Nanobody replacements against Streptomyces ribosomal protein L7/L12

A glutamate stood out at the binding site, a charged residue on an otherwise mostly hydrophobic strand of the target, the 50S ribosomal protein L7/L12 from Streptomyces. Every structure and binding outcome here came from computation rather than experiment.

Target sequence: MTVEYLIAICDDIPHDVLLIAPGPDPLAVAQAVRRLSGLSLWRSKLLVDQAPVVILECIPEDAATLAATALREAGAKAEVRQQPQ

Starting nanobody: QVQLVESGGGLVQPGRSLRLSCAASGYLVDVRARAWYRQAPGKQRELVASISRLGYTRYADSVKGRFTISRDNGKNTVYLQMNSLKPEDTAVYYCNVGGREYWGQGTQVTVSS

Backbone model:
């Protein structure tokens, strides 16, 4: 019987997701923020109104990329930024 | 503006446990990433653990398997459960919002016989 151990890999470099501008449909963007963050629609709308603003902090790159894509599909301008080490 | 209040530090023997708490208040603080840092005398402040709004966690190698970060978004509070404490865990522990922006005043943890 062979036993393989999975060696834990150090955490990925964390990324942030920025909402730069909500675009022509801020309510659609707020709904996307709600789905991505788990905030209520009310709090999501408050956050969208603060653009440019960080929507998600300290998440893995692939999660950040998916989130930015969802914001862009809702009509927003969004960026993924790597946190400085 | 964000205000942070740490509690739960103290003097404990090696092998024992402590639980730190950090209550936060401020505009939309519940969306922010939360973290614990520590600073021992003569050393640089180092990240101990962080947790995102979504629950993604990161730990320093020196504490993996012994410390657990958690958060209660309804109370805007983050916790650090510190098990199997060692003398090298002795430090002032600071809670943090935003990685670089807001810091608590710190709570002393001392692990000594």
């Amino acid at each position: 019987m062979t036993v393989e151990y999975l060696i834990a890999i150090c955490d990925d470099i964390p990324h942030d997701v920025l909402l730069i501008a909500p675009g022509p449909d801020p309510l659609a963007v707020a709904q996307a923020v709600r789905r991505l963050s788990g905030l209520s629609l009310w709090r999501s709308k408050l956050l969208v109104d603060q653009a440019p603003v960080v929507i998600l902090e300290c998440i893995p790159e692939d999660a950040a990329t998916l989130a930015a894509t969802a914001l862009r599909e809702a009509g927003a301008k969004a960026e993924v930024r790597q946190q400085p080490q | 503006q964000v205000q942070l209040v740490e509690s739960g530090g103290g003097l404990v023997q090696p092998g024992r446990s402590l639980r730190l708490s950090c209550a936060a208040s401020g505009y939309l603080v519940d969306v922010r990433a939360r973290a614990w840092y520590r600073q021992a005398p003569g050393k640089q402040r180092e990240l101990v653990a962080s947790i995102s709004r979504l629950g993604y966690t990161r730990y320093a190698d020196s504490v993996k398997g012994r410390f657990t970060i958690s958060r209660d978004n309804g109370k805007n509070t983050v916790y650090l459960q510190m098990n199997s404490l060692k003398p090298e865990d002795t430090a002032v522990y600071y809670c943090n919002v935003g990685g670089r922006e807001y810091w608590g005043q710190g709570t002393q943890v001392t692990v000594s016989s």

Numbering runs sequentially along each chain, without an antibody scheme. Target residues are labelled as such, and all others belong to the nanobody.

In the starting model, that glutamate, target E57, formed a salt bridge with R32 and a hydrogen bond with the backbone of A33, both in CDR1. Nearby, D30 paired with target R43, while CDR2 lay against target L56, C58, I59 and P60. Each round was compared with the parent sequence, meaning the best design up to that point.

Round 1. Note on Y to F at position 27 and Y to M at position 56: predicted binding went down sharply. Y27 in CDR1 had rested against target Q50, and Y56 in CDR2 against target I59 and P60. The variant could not be placed reliably, so the cause might have been the missing hydroxyl at 27, the missing ring at 56, or both.

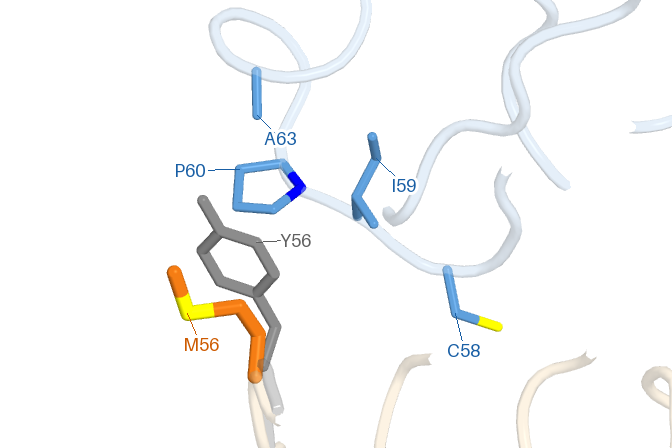
Y to M at position 56, overlaid on the parent pose near target C58, I59 and P60, with the old side chain gray, the new one orange and target residues blue. Throughout, dashed lines are the polar contacts of just the one model drawn; only those that persist from model to model count as bonds in the text.

Round 2. The replacements R to I at position 32 and R to H at position 100 greatly reduced modelled target engagement. R32 had paired with target E57, and R100 in CDR3 had touched target P84. No trustworthy pose emerged, but isoleucine cannot form a salt bridge, which offered a plausible explanation.

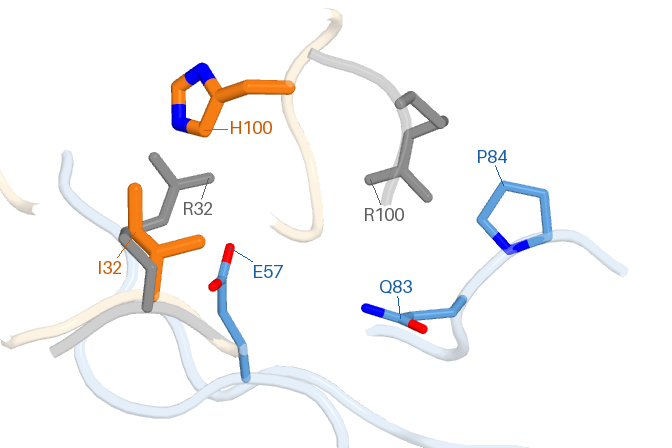
R to I at position 32 and R to H at position 100, overlaid on the parent pose near target E57, Q83 and P84.

Round 3. With L to V at position 28 and R to N at position 100, predicted binding strength was higher than for the parent sequence. The smaller V28 left target L47 and only grazed target R43, while N100 gave up the contact with target P84. The pose shifted: Y27 gained packing and a backbone hydrogen bond with target R43, and D30 reached target L39, although R53 lost its bond to the target G38 backbone. The benefit probably lay in this repositioning. Both replacements were kept.

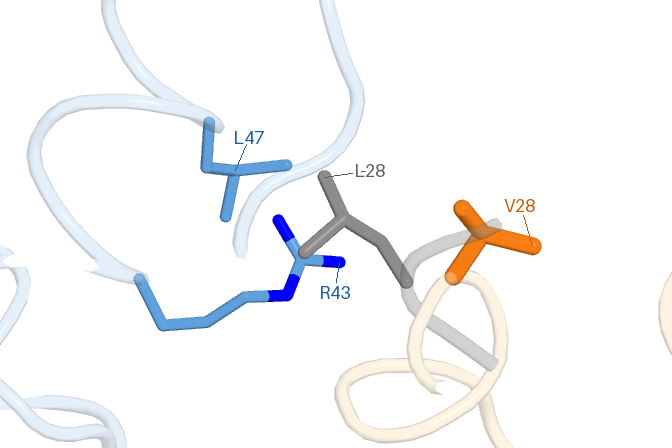
L to V at position 28, with target R43 and L47.

Round 4. Versus the parent sequence, the variant with T to M at position 57 and G to S at position 99 was predicted to bind more strongly. T57 in CDR2 had merely brushed target C10, whereas M57 lay against target A8 and made backbone-to-backbone hydrogen bonds with target A8 and C10. Such bonds do not involve the side chain, so methionine may have helped by settling the main chain. S99 in CDR3 just reached target Q83. R58 gained a salt bridge with target D12 and Y59 met target I9, while R32 and S52 lost some packing. Both replacements were carried forward.

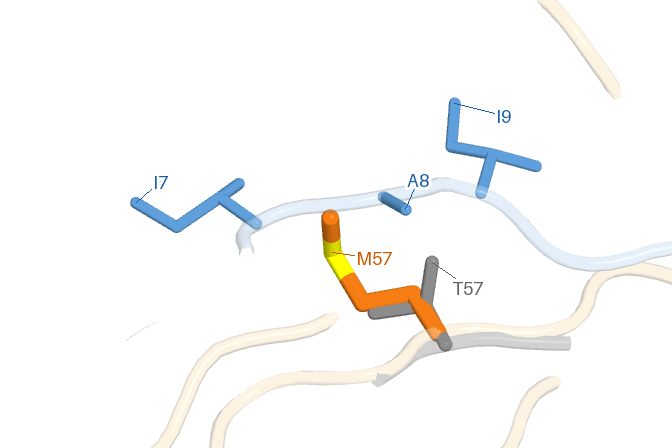
T to M at position 57, with target I7, A8 and I9.

Round 5. Note on R to H at position 32 and S to K at position 50: computed binding fell steeply. H32 held target E57 by a hydrogen bond instead of a salt bridge. K50 gained contacts with target C58 and Q83, but R58 lost its bond to the target D12 backbone. Histidine, being mostly neutral, was probably a poorer partner for the glutamate.

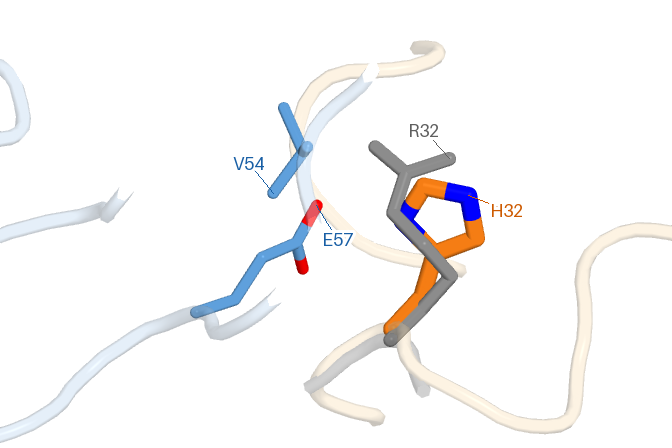
R to H at position 32, with target V54 and E57.

Round 6. The replacements V to G at position 28 and S to N at position 99 improved predicted engagement relative to the parent sequence. G28, like the valine, hardly met target R43, while N99 sat more closely against target Q83. Y27 traded its packing against target R43 for packing and a hydrogen bond with target Q50, and R53 regained the target G38 backbone. Glycine's flexibility may have let CDR1 adjust. Both replacements entered the parent sequence.

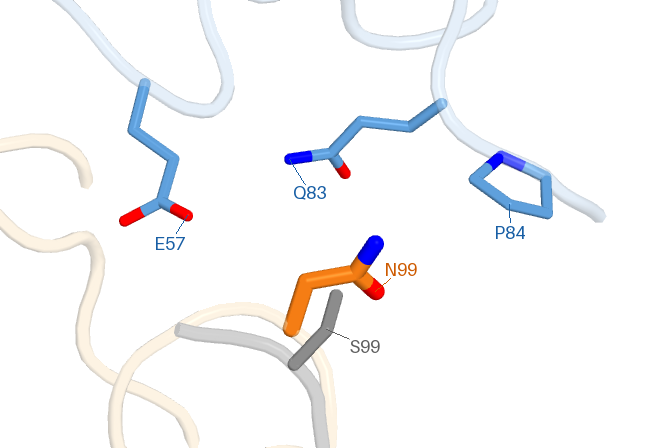
S to N at position 99, with target E57, Q83 and P84.

Round 7. With Y to N at position 27 and D to I at position 30, modelled binding strength was far lower than for the parent sequence. The shorter N27 no longer held target Q50. I30 still touched target L39 but lost the salt bridge with target R43. Either loss could have mattered.

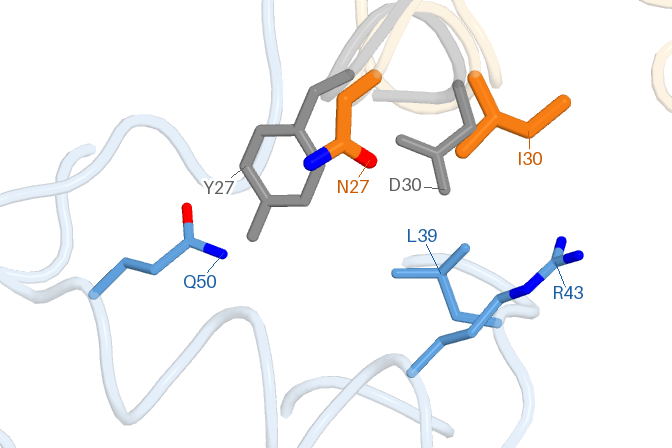
Y to N at position 27 and D to I at position 30, with target L39, R43 and Q50.

Round 8. Versus the parent sequence, the variant with S to A at position 52 and M to T at position 57 was expected to be much the weaker binder. Position 52 kept its faint contacts. T57 lost packing against target I7 and the backbone bonds with target A8 and C10. This mirrored round 4 and pointed to the methionine, though the alanine could not be excluded.

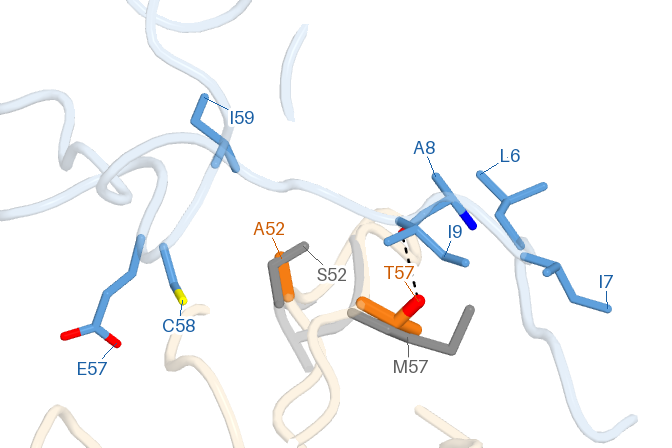
S to A at position 52 and M to T at position 57, with target I7, A8, E57 and C58.

Round 9. Note on R to M at position 34 and N to S at position 99: predicted binding went up. Neither residue at 34 made a lasting target contact. Where N99 had leaned on target Q83, S99 hydrogen-bonded to target E57 and Q83, while V31 drew back from target L39. The small hydroxyl seemed to suit this polar spot, though M34 might have helped indirectly. Both replacements were retained.

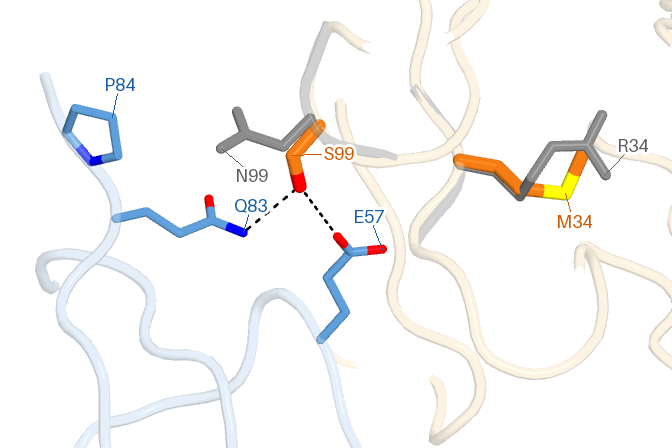
R to M at position 34 and N to S at position 99, with target E57, Q83 and P84.

Round 10. The replacements Y to I at position 27 and R to I at position 58 severely reduced computed engagement. Y27 had bonded to target Q50. R58 had lain against target C10 and P14, bonded to the backbone of target D12 and C58, and paired with the target D12 carboxylate. The variant's pose was uncertain, but isoleucine side chains could supply none of those polar links.

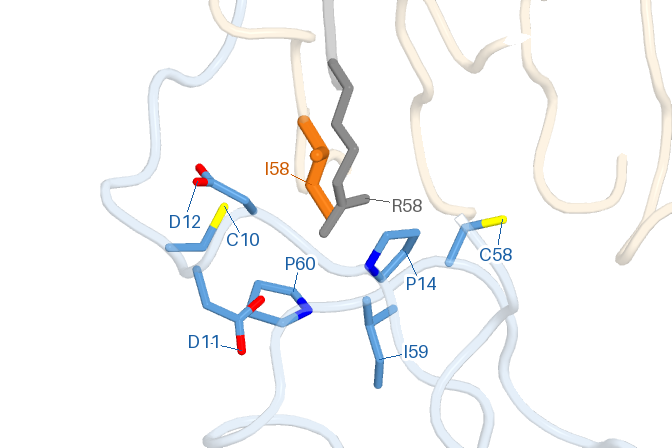
R to I at position 58, with target C10, D12, P14 and C58.

Round 11. With S to A at position 52 and S to L at position 99, expected binding strength was far below that of the parent sequence. A52 gained packing against target C58, and R32 slipped off target V54. L99 touched target E57 and Q83 without serine's hydrogen bonds. Covering polar groups with a hydrocarbon was probably costly.

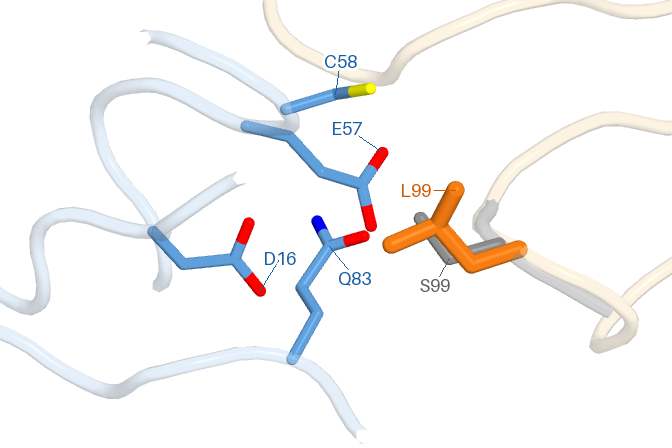
S to L at position 99, with target D16, E57 and Q83.

Round 12. Versus the parent sequence, the variant with G to Y at position 28 and R to V at position 58 was predicted to bind much more weakly. It found no dependable pose. Valine could not reproduce the bonds from R58 to target D12 and C58, and tyrosine might have crowded the loop where G28 had skimmed target R43.

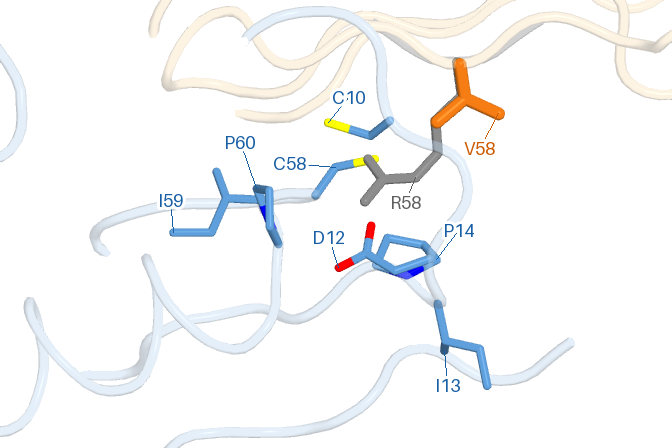
R to V at position 58, overlaid on the parent pose near target D12, P14 and C58.

Round 13. Note on V to I at position 31 and R to V at position 53: modelled binding dropped heavily. I31 turned glancing contacts into packing against target L39 and L47. V53, however, lost arginine's bond to the target S37 backbone and its contact with target L39. Other losses included the salt bridge from R58 to target D12. The added hydrophobic contact apparently did not compensate.

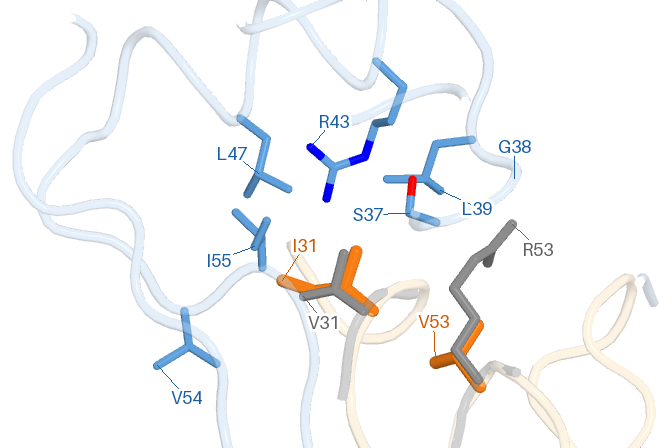
V to I at position 31 and R to V at position 53, with target S37, L39 and L47.

Round 14. The replacements Y to R at position 56 and G to K at position 98 left predicted engagement greatly reduced. Y56 had covered target C10, I59 and P60, and G98 had scarcely reached target E57. Without a reliable pose the cause stayed open, though a charged side chain seemed ill suited to the nonpolar patch under Y56.

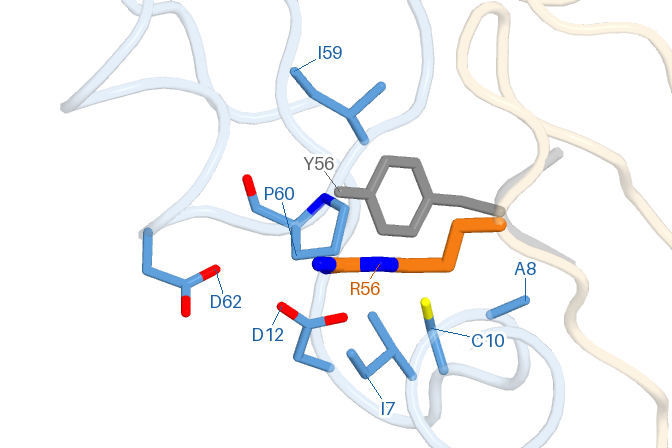
Y to R at position 56, overlaid on the parent pose near target C10, I59, P60 and D62.

Round 15. With R to L at position 58 and S to N at position 99, computed binding strength was much lower than for the parent sequence. L58 retained only the contact with target P14, and framework K64 lost a salt bridge with target D11. N99 still hydrogen-bonded to target E57 and Q83 and added target D16, so the missing arginine was the likelier cause.

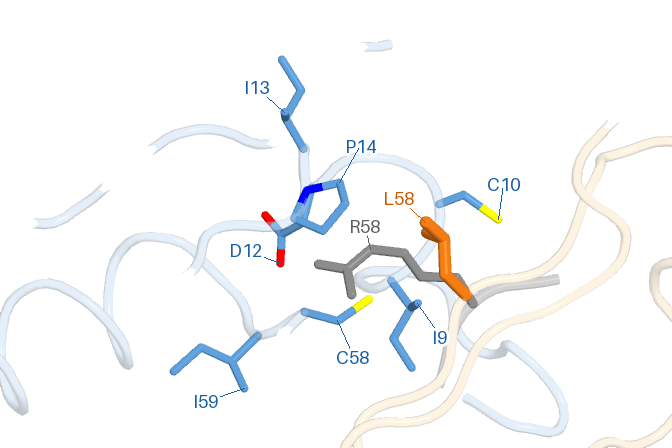
R to L at position 58, with target C10, D12, P14 and C58.

Round 16. Versus the parent sequence, the variant with Y to I at position 27 and Y to R at position 56 was modelled as by far the weaker binder. It lacked the rings that had met target Q50 and target C10, I59 and P60, and its placement was unresolved. Each replacement had fared poorly before, but neither was tested alone.

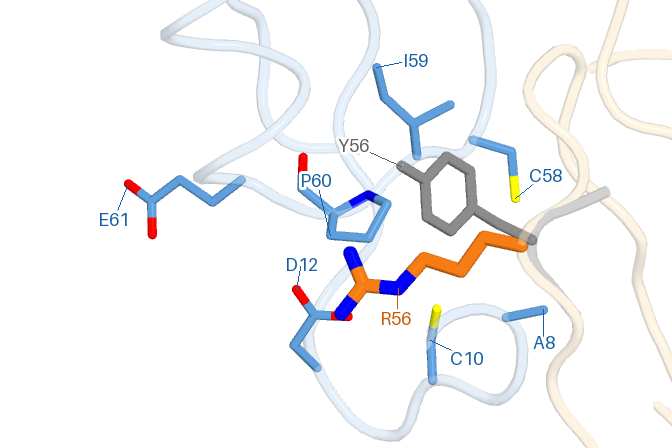
Y to R at position 56, overlaid on the parent pose near target C10, I59, P60 and E61.

Round 17. Note on R to S at position 32 and Y to A at position 56: predicted binding declined sharply. No credible pose was found. Serine lacked the reach and charge that R32 had offered target V54 and E57, and alanine was probably too small to cover target C10, I59 and P60.

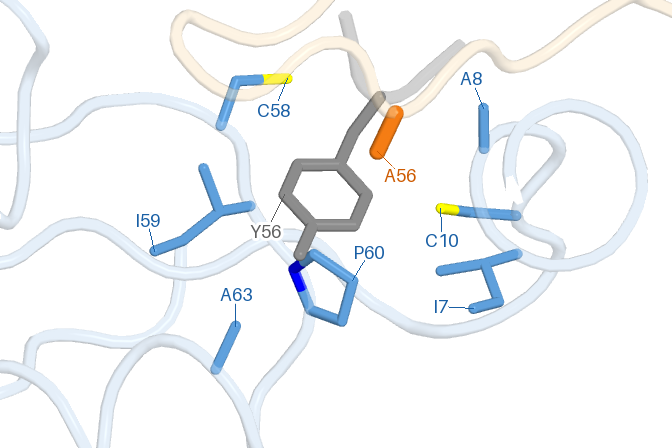
Y to A at position 56, overlaid on the parent pose near target C10, I59 and P60.

The best design overall came from round 9. It differed from the start by carrying G28, M34, M57, S99 and N100, and was predicted to bind far better, with a confidently modelled interface.

Final nanobody: QVQLVESGGGLVQPGRSLRLSCAASGYGVDVRAMAWYRQAPGKQRELVASISRLGYMRYADSVKGRFTISRDNGKNTVYLQMNSLKPEDTAVYYCNVGSNEYWGQGTQVTVSS

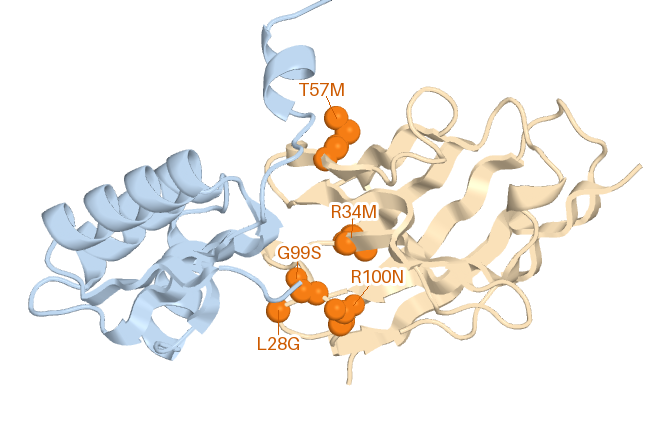
The final complex, with the target pale blue, the nanobody pale orange and side chains that differ from the start as orange spheres.

Because replacements always came in pairs, preferences at single positions remained inferences. The predictions favored surrounding target E57 with a positive R32, the A33 backbone and a small polar S99, which also reached target Q83. Elsewhere in CDR1 they favored tyrosine at 27 for target Q50, an acid at 30 for target R43, and a small residue at 28.

In CDR2 they favored arginine at 53 for the target S37 backbone, with L54 against target L56 and an aromatic ring at 56 over target C10, I59 and P60. Methionine at 57 accompanied backbone pairing with target A8 and C10, and arginine at 58 matched target D12. The predictions argued against replacing these charged or hydrogen-bonding side chains with hydrophobic ones, removing either tyrosine, or giving up polar bonds for extra packing.